# Fitting a nanobody to a carrier domain

The surface this nanobody covered was a patch of helices and adjoining loops, largely hydrophobic, with a few polar and charged side chains among them. It belonged to our target, a carrier domain-containing protein from Actinomycetes.

The target sequence: MSDQPTTAPVTAESIEQALLSFLEERTKTAVPPTQDLFASGLVSSMFAMELVVHLEQHYEVAIVGADLKLDNFRTVRQMTELVLRLRDASAAVGGA

The starting nanobody: EVQLVESGGGLVQAGGSLRLSCVASGIGSLSQALAWYRQPPGNERDWVATIKLGRTYYADSVKGRFTVSRDNAKNTLYLQMNSLEPEDTATYYCWDFLLDIWGQGTLVTVSS

Here is the predicted structure of the unmutated complex.
């Protein structure tokens, strides 16, 4: 399997697809973007921590304060929205 | 079940220091993502600091003055607060991300 192409834009679709692939590799299960990962048992508490770190490192964001709550990690779609929000907030503060 | 108990609060003069502790009791299941928040009188609870998998993060208002750390053997989270200012007056709470539980809080009052 080849690596990703060059610098493709970071979009809701690209984030979602990357997370679905990451989860499929780690859980060996294809998951819908809207499936509750904790209620389904697909994500343990320890794996949830790996998700937080994965998002921070891969998308170069910090997930702290009010953003660090389980509701933001219940589904791939919610994590996608979180990443987009954090990247938008970082761009909006860019004169500081 | 895990319970979080904060301690170390009190009255301190501006410029002073305090160290807060948050001890987890019960089964040793304290997560690898822990935070300190504070609630100033009459205001909302504000994020102060986070420690995640050995990395530390701080609100701008406390950066350089506060240090978060943990002792895994004691299931204890610490907040070292230096150069305290009256604006730091608040009830300080520890919080565990995965358990989504809060402690009871410890009051810090910084007098001018």
């Amino acid at each position: 399997m080849s690596d990703q192409p060059t610098t493709a834009p970071v979009t809701a679709e690209s984030i979602e697809q990357a997370l679905l692939s990451f989860l499929e590799e780690r859980t060996k299960t294809a998951v819908p973007p809207t499936q509750d990962l904790f209620a389904s048992g697909l994500v343990s508490s320890m794996f949830a921590m790996e998700l937080v770190v994965h998002l921070e490192q891969h998308y170069e964001v910090a997930i702290v304060g009010a953003d660090l709550k389980l509701d933001n990690f219940r589904t791939v779609r919610q994590m996608t929205e979180l990443v987009l929000r954090l990247r938008d907030a970082s761009a909006a503060v860019g004169g500081a | 079940e895990v319970q979080l108990v904060e301690s170390g609060g009190g009255l301190v003069q501006a410029g002073g220091s305090l160290r807060l502790s948050c001890v987890a009791s019960g089964i040793g299941s304290l997560s690898q993502a822990l935070a300190w928040y504070r609630q100033p009188p009459g205001n909302e609870r504000d994020w102060v600091a986070t420690i995640k998998l050995g990395r530390t993060y701080y609100a701008d208002s406390v950066k350089g003055r506060f240090t978060v750390s943990r002792d895994n053997a004691k299931n204890t989270l610490y907040l070292q607060m230096n150069s305290l200012e009256p604006e730091d007056t608040a009830t300080y709470y520890c919080w565990d991300f995965l358990l989504d539980i809060w402690g009871q809080g410890t009051l810090v009052t910084v007098s001018s």

All the structures and outcomes we will discuss were computed, and none was measured. Numbering runs sequentially along each chain, with no antibody scheme. Each candidate was built on the best design so far, which we will call the parent sequence, and compared with it.

## F to Y at position 97

We begin in CDR3, where F97 became Y. The phenylalanine had rested against target M49, V52, L68, K69, L70 and F73.

The predicted affinity trailed that of the parent sequence. No reliable pose emerged, so we can only suspect that the added hydroxyl suited this mostly nonpolar site poorly. F97 stayed.

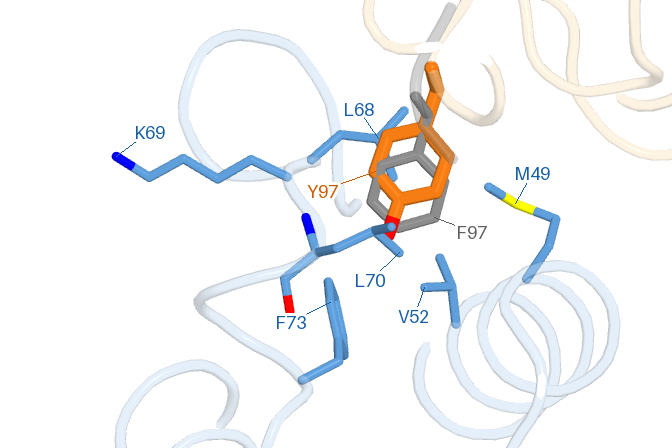
F to Y at position 97, with the old side chain gray, the new one orange, and target residues including M49, L68 and F73 blue. Here and below, any dashes link polar atoms that lie close in one sampled model; the discussion ignores those that don't recur across predictions.

## K to V at position 52

In CDR2, K52 became V. The lysine had touched target V52, formed a salt bridge with E56 and hydrogen-bonded to the backbone of I63.

In this candidate, the modelled interaction was greatly weakened, and its geometry was uncertain. Valine can supply neither polar interaction, which probably explained the loss.

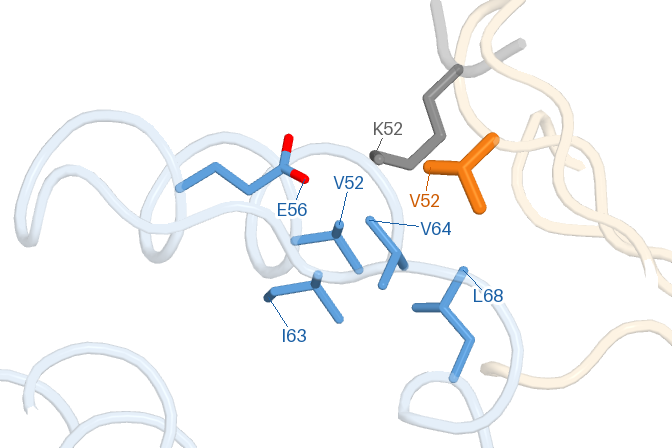
K to V at position 52, beside target V52, E56 and I63.

## L to M at position 53

Next door, binder L53, which lay against target M49 and V53, became M.

With methionine, the nanobody was expected to grip about as well as before. It reached the same residues, and binder K52 picked up target M49. One hydrophobic chain apparently stood in for another, and the parent sequence was retained.

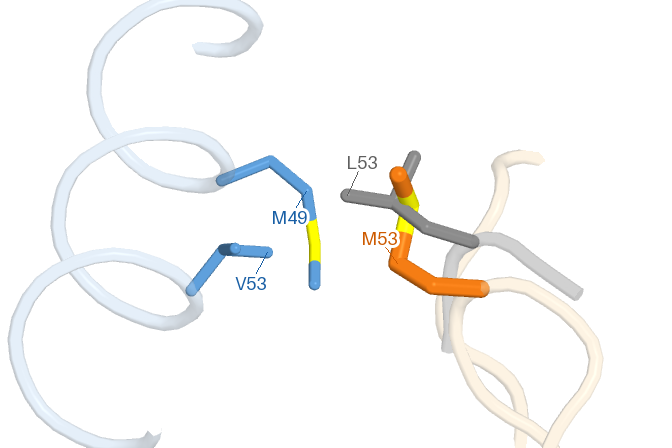
L to M at position 53, beside target M49 and V53.

## F to Q at position 97

This candidate put Q in place of F97, the ring lying among target L68, L70 and F73.

Were it adopted, the prediction said, the target would be held far more weakly. The new contacts could not be assigned, but a polar amide was presumably a poor partner for those greasy side chains.

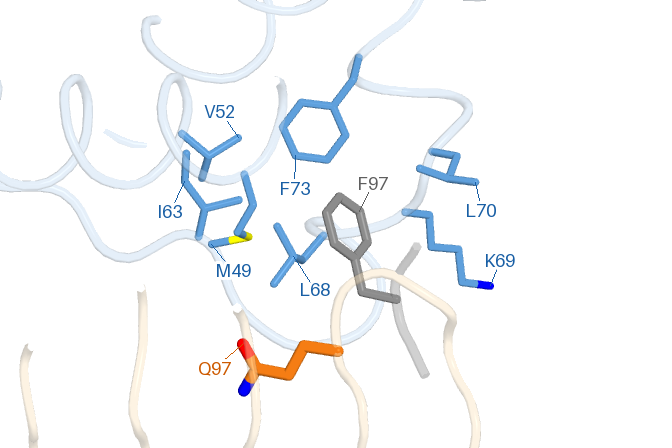
F to Q at position 97, near target V52, L68, L70 and F73.

## F to L at position 97

Then F97 became L, offering an aliphatic side chain to the same hydrophobic cluster on the target.

The computed verdict was a probable large impairment, with no dependable pose. Hydrophobicity alone seemed insufficient, perhaps because leucine lacks the ring's broad, flat face.

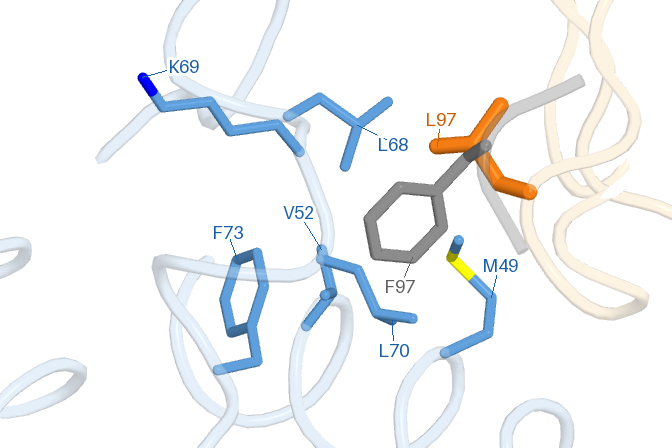
F to L at position 97, near target M49, L68, L70 and F73.

## L to I at position 53

Binder L53, in contact with target M49 and V53, was exchanged for its isomer, I.

This candidate was predicted to bind about as strongly as the parent sequence. Isoleucine kept both partners, suggesting that the position of the branch mattered little. It was not carried forward.

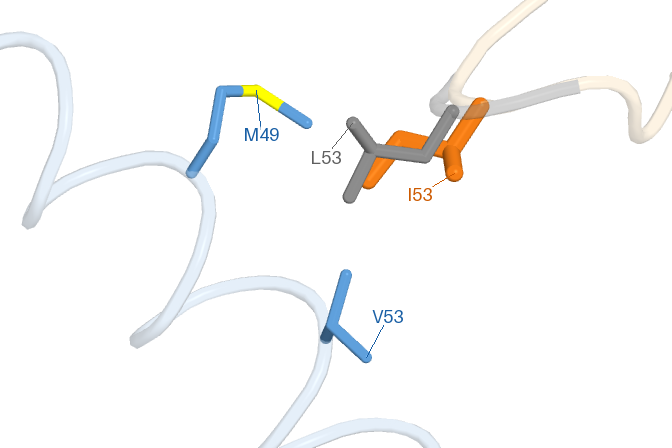
L to I at position 53, beside target M49 and V53.

## Q to M at position 32 and K to L at position 52

Two substitutions came together here. In CDR1, Q32, which touched target M49, became M, while K52, the partner of target V52, E56 and I63, became L.

The pair's computed affinity fell below that of the parent sequence, and the complex could not be placed with confidence. Losing the lysine's polar interactions was a plausible cause, although neither substitution was tested alone.

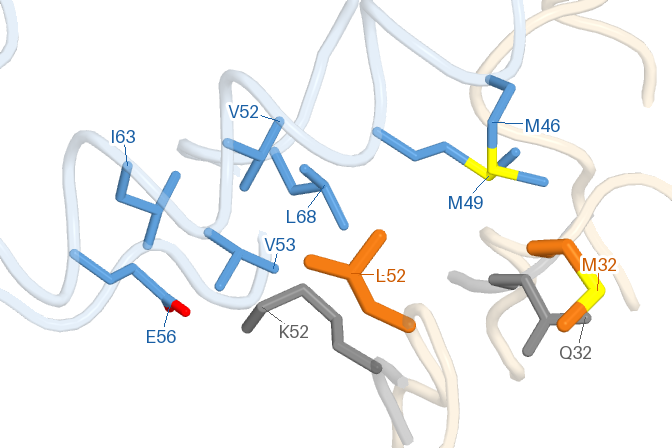
Q to M at position 32 and K to L at position 52, with target M49, V52, E56 and I63.

## Y to K at position 57

Further along CDR2, Y57, which leaned on target V64, became K.

In this variant, the predicted interaction was essentially preserved. Lysine still met target V64 and also reached A62, so a ring seemed dispensable in this setting. With no clear gain, Y57 remained.

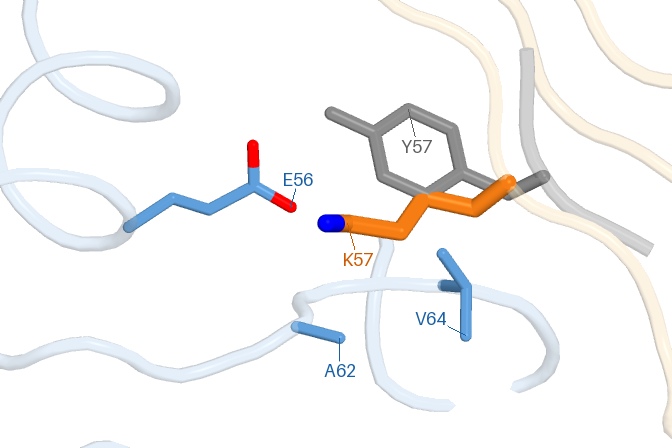
Y to K at position 57, near target E56, A62 and V64.

## K to I at position 52

Binder K52, with its links to target E56 and the I63 backbone, now became I.

With isoleucine, the nanobody was expected to grip far worse, and its pose was unresolved. As with valine and leucine, a hydrocarbon apparently could not replace the charged amine.

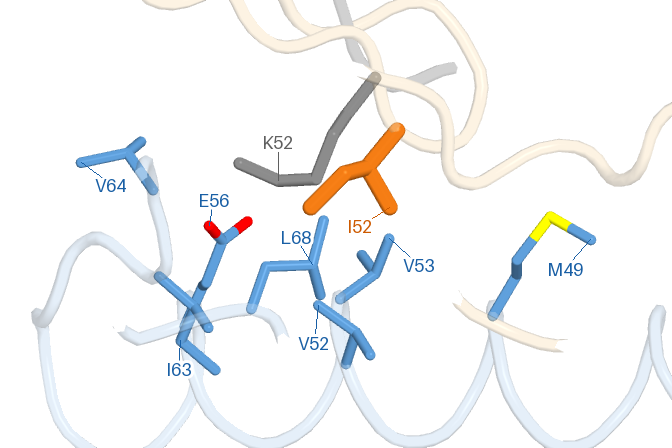
K to I at position 52, near target V52, E56 and I63.

## F to M at position 97

Flexible M replaced F97, whose contacts had included target V52, L68 and F73.

Had this substitution been adopted, the modelled hold on the target would have been much weaker. There was no trustworthy structure to inspect. Still, tyrosine had cost less than glutamine, leucine or methionine, which pointed to a preference for an aromatic ring.

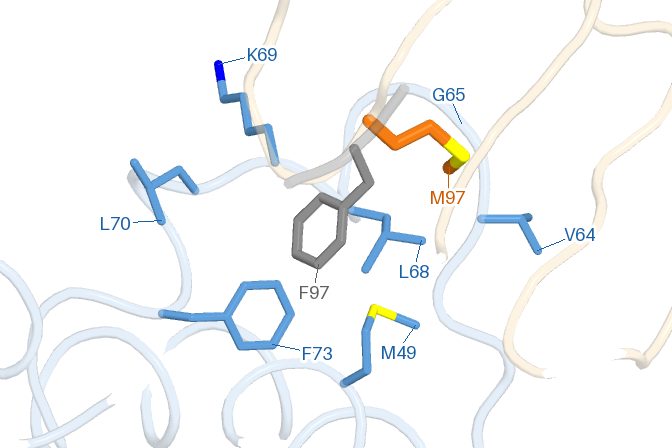
F to M at position 97, near target M49, L68, L70 and F73.

## L to P at position 53

Binder L53, still resting on target M49 and V53, became P.

The computed verdict was a probable improvement. Proline only grazed target M49, and binder L98 lost its contact with that residue. However, binder K52 gained it, and binder Y57 formed a hydrogen bond to target E56.

Proline restricts the backbone, so it may have shaped CDR2 in a way that placed its neighbours better. That would fit the indifference to methionine and isoleucine, which impose no such ring constraint. P53 entered the parent sequence.

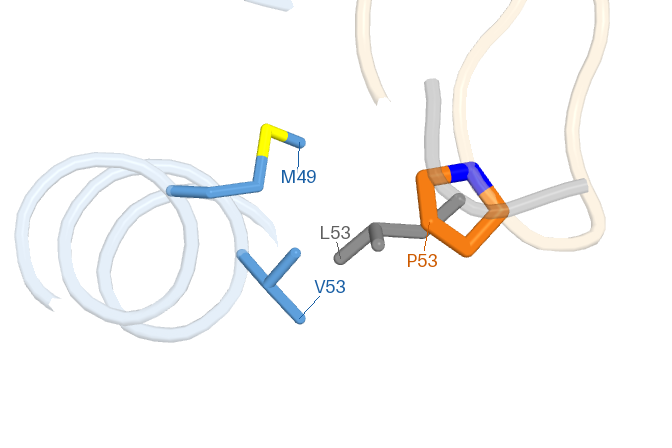
L to P at position 53, beside target M49 and V53.

## A to I at position 33 and L to Y at position 98

In CDR1, A33 became I, and in CDR3, L98 became Y. The alanine had touched target M49, and the leucine by now touched only target S45.

This candidate was predicted to bind more strongly. Binder I33 reached target M49, V52 and L68, while Y98 spread over target F38, S44, S45 and A48. Binder P53 settled against target M49, although binder Y37 lost its packing against target G65, and K52 against target M49 and L68.

The larger side chains probably filled unused space, but we cannot divide the credit between them. Both were carried forward.

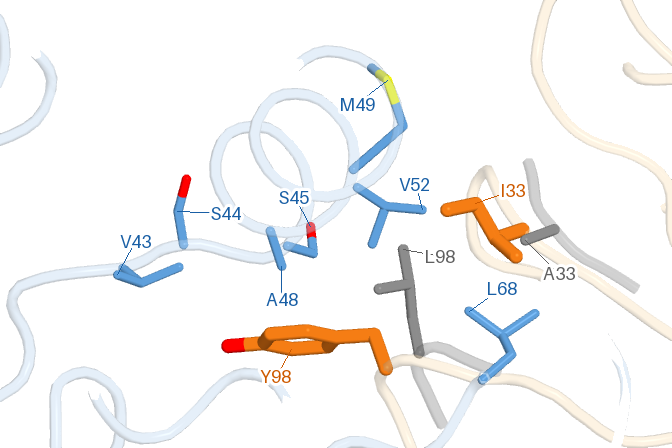
A to I at position 33 and L to Y at position 98, with target S44, S45, A48, M49, V52 and L68.

## F to L at position 97 and Y to P at position 98

F97 became L, and Y98 became P. The first ring had covered target V52, L68, K69, L70 and F73, and the second the target patch around S45.

The expected affinity lagged far behind that of the parent sequence, with no convincing pose. Leucine alone had already been damaging in the starting design, so proline's share remained unknown.

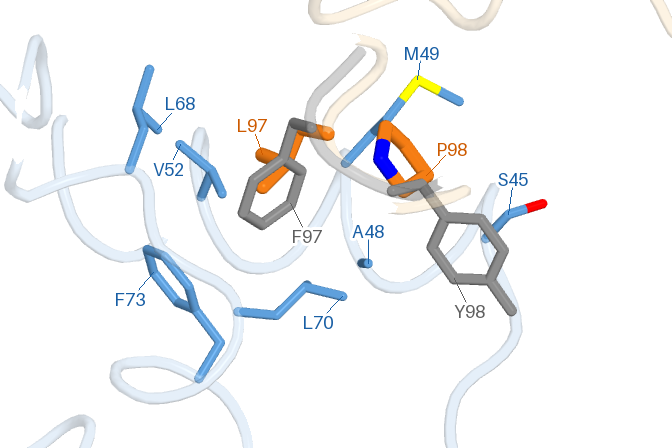
F to L at position 97 and Y to P at position 98, with target S45, A48, L68 and F73.

## I to Y at position 33

Binder I33, nestled against target M49, V52 and L68, became Y.

In this variant, the computed interaction was sharply weakened. Its contacts were uncertain, but a space that accepted alanine and isoleucine may have been too tight for tyrosine. I33 stayed.

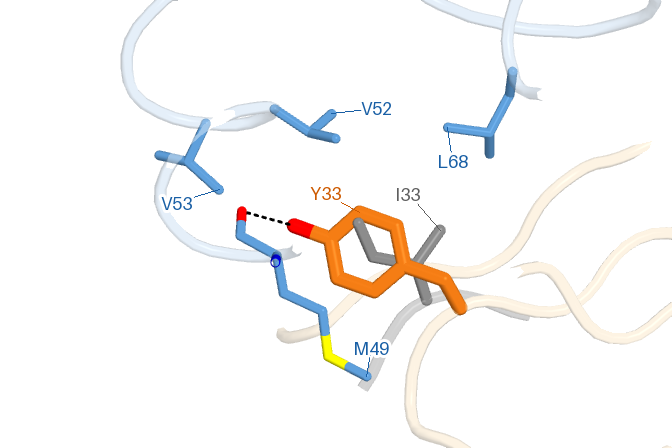
I to Y at position 33, near target M49, V52 and L68.

## S to T at position 31

In CDR1, S31, which had no persistent contact with the target, became T.

With threonine, the nanobody was predicted to grip better. T31 touched target S45, and binder Q32 now both rested against that serine and hydrogen-bonded to it. The added methyl group may have helped seat this stretch of loop. T31 joined the parent sequence.

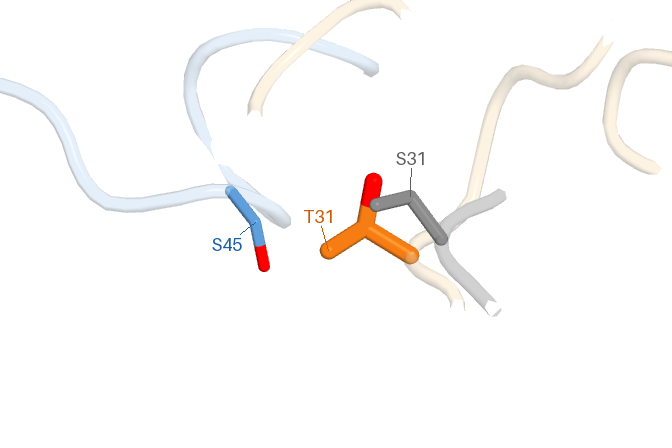
S to T at position 31, beside target S45.

## Y to D at position 98

Y98 became D. In the current parent sequence, the tyrosine hydrogen-bonded to the backbone of target V43 and lay across S44, S45 and A48.

Were aspartate adopted, the target would be held far more weakly, according to the prediction. D98 touched only target S45, with a backbone hydrogen bond, while binder T31 and Q32 lost their contacts with that serine. New contacts from binder T50, Y57 and F97 to target V64, A62 and A48, respectively, evidently did not compensate. A short, charged side chain probably could not cover the surface as the ring had, and Y98 remained.

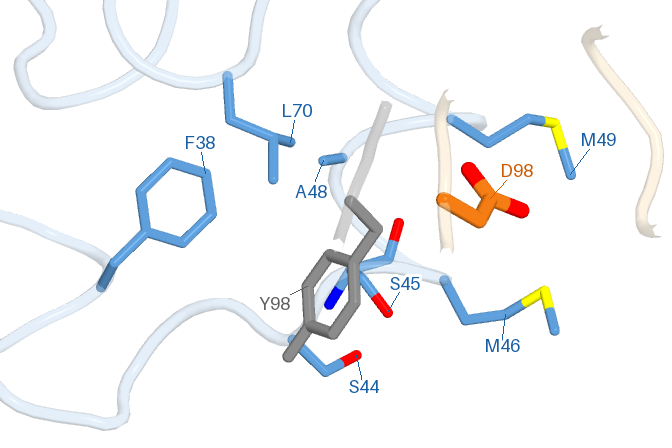
Y to D at position 98, near target S44, S45 and A48.

## I to L at position 33 and F to I at position 97

I33 became L, and F97 became I. Both original side chains had touched target V52 and L68, among other residues.

The computed verdict was a probable severe impairment, without a reliable pose. Removing the aromatic ring was the likely cause, given the earlier candidates, though neither substitution was isolated. Neither was kept.

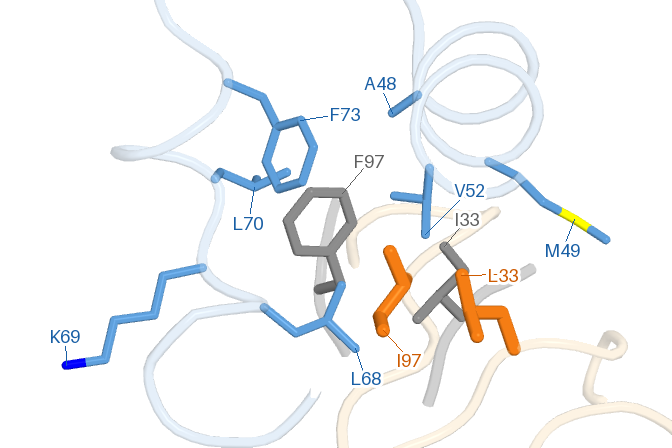
I to L at position 33 and F to I at position 97, with target M49, V52, L68 and F73.

## The design with T31, I33, P53 and Y98

The best design overall was this one: EVQLVESGGGLVQAGGSLRLSCVASGIGSLTQILAWYRQPPGNERDWVATIKPGRTYYADSVKGRFTVSRDNAKNTLYLQMNSLEPEDTATYYCWDFYLDIWGQGTLVTVSS

It carried S to T at position 31, A to I at position 33, L to P at position 53 and L to Y at position 98. Its interface was modelled with confidence, and its predicted binding was far better than that of the starting nanobody.

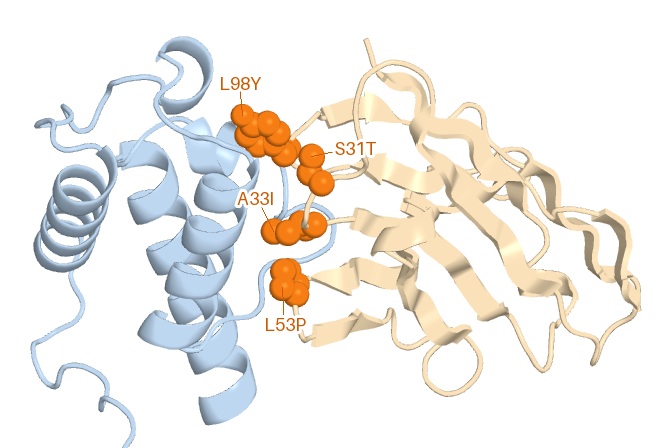
The whole final complex, with the target pale blue, the binder pale orange and the side chains that differ from the start as orange spheres.

So what did this target want from a binder? At the centre, the predictions favored phenylalanine at position 97 against the target's hydrophobic cluster, and lysine at 52 to meet target E56 and the I63 backbone. They favored, as a pair, a medium-sized hydrophobic residue at 33 and tyrosine at 98, along with threonine at 31 beside target S45 and proline at 53, probably for loop shape. Position 57 tolerated tyrosine or lysine in the starting design. Binder Y37, W47 and W95 met the target loop around V64, G65 and L68, but were never varied.

The substitutions to avoid, by these predictions, were an aliphatic residue at 52, a bulky ring at 33, a short acid at 98, and any that removed the ring at 97 or made it more polar.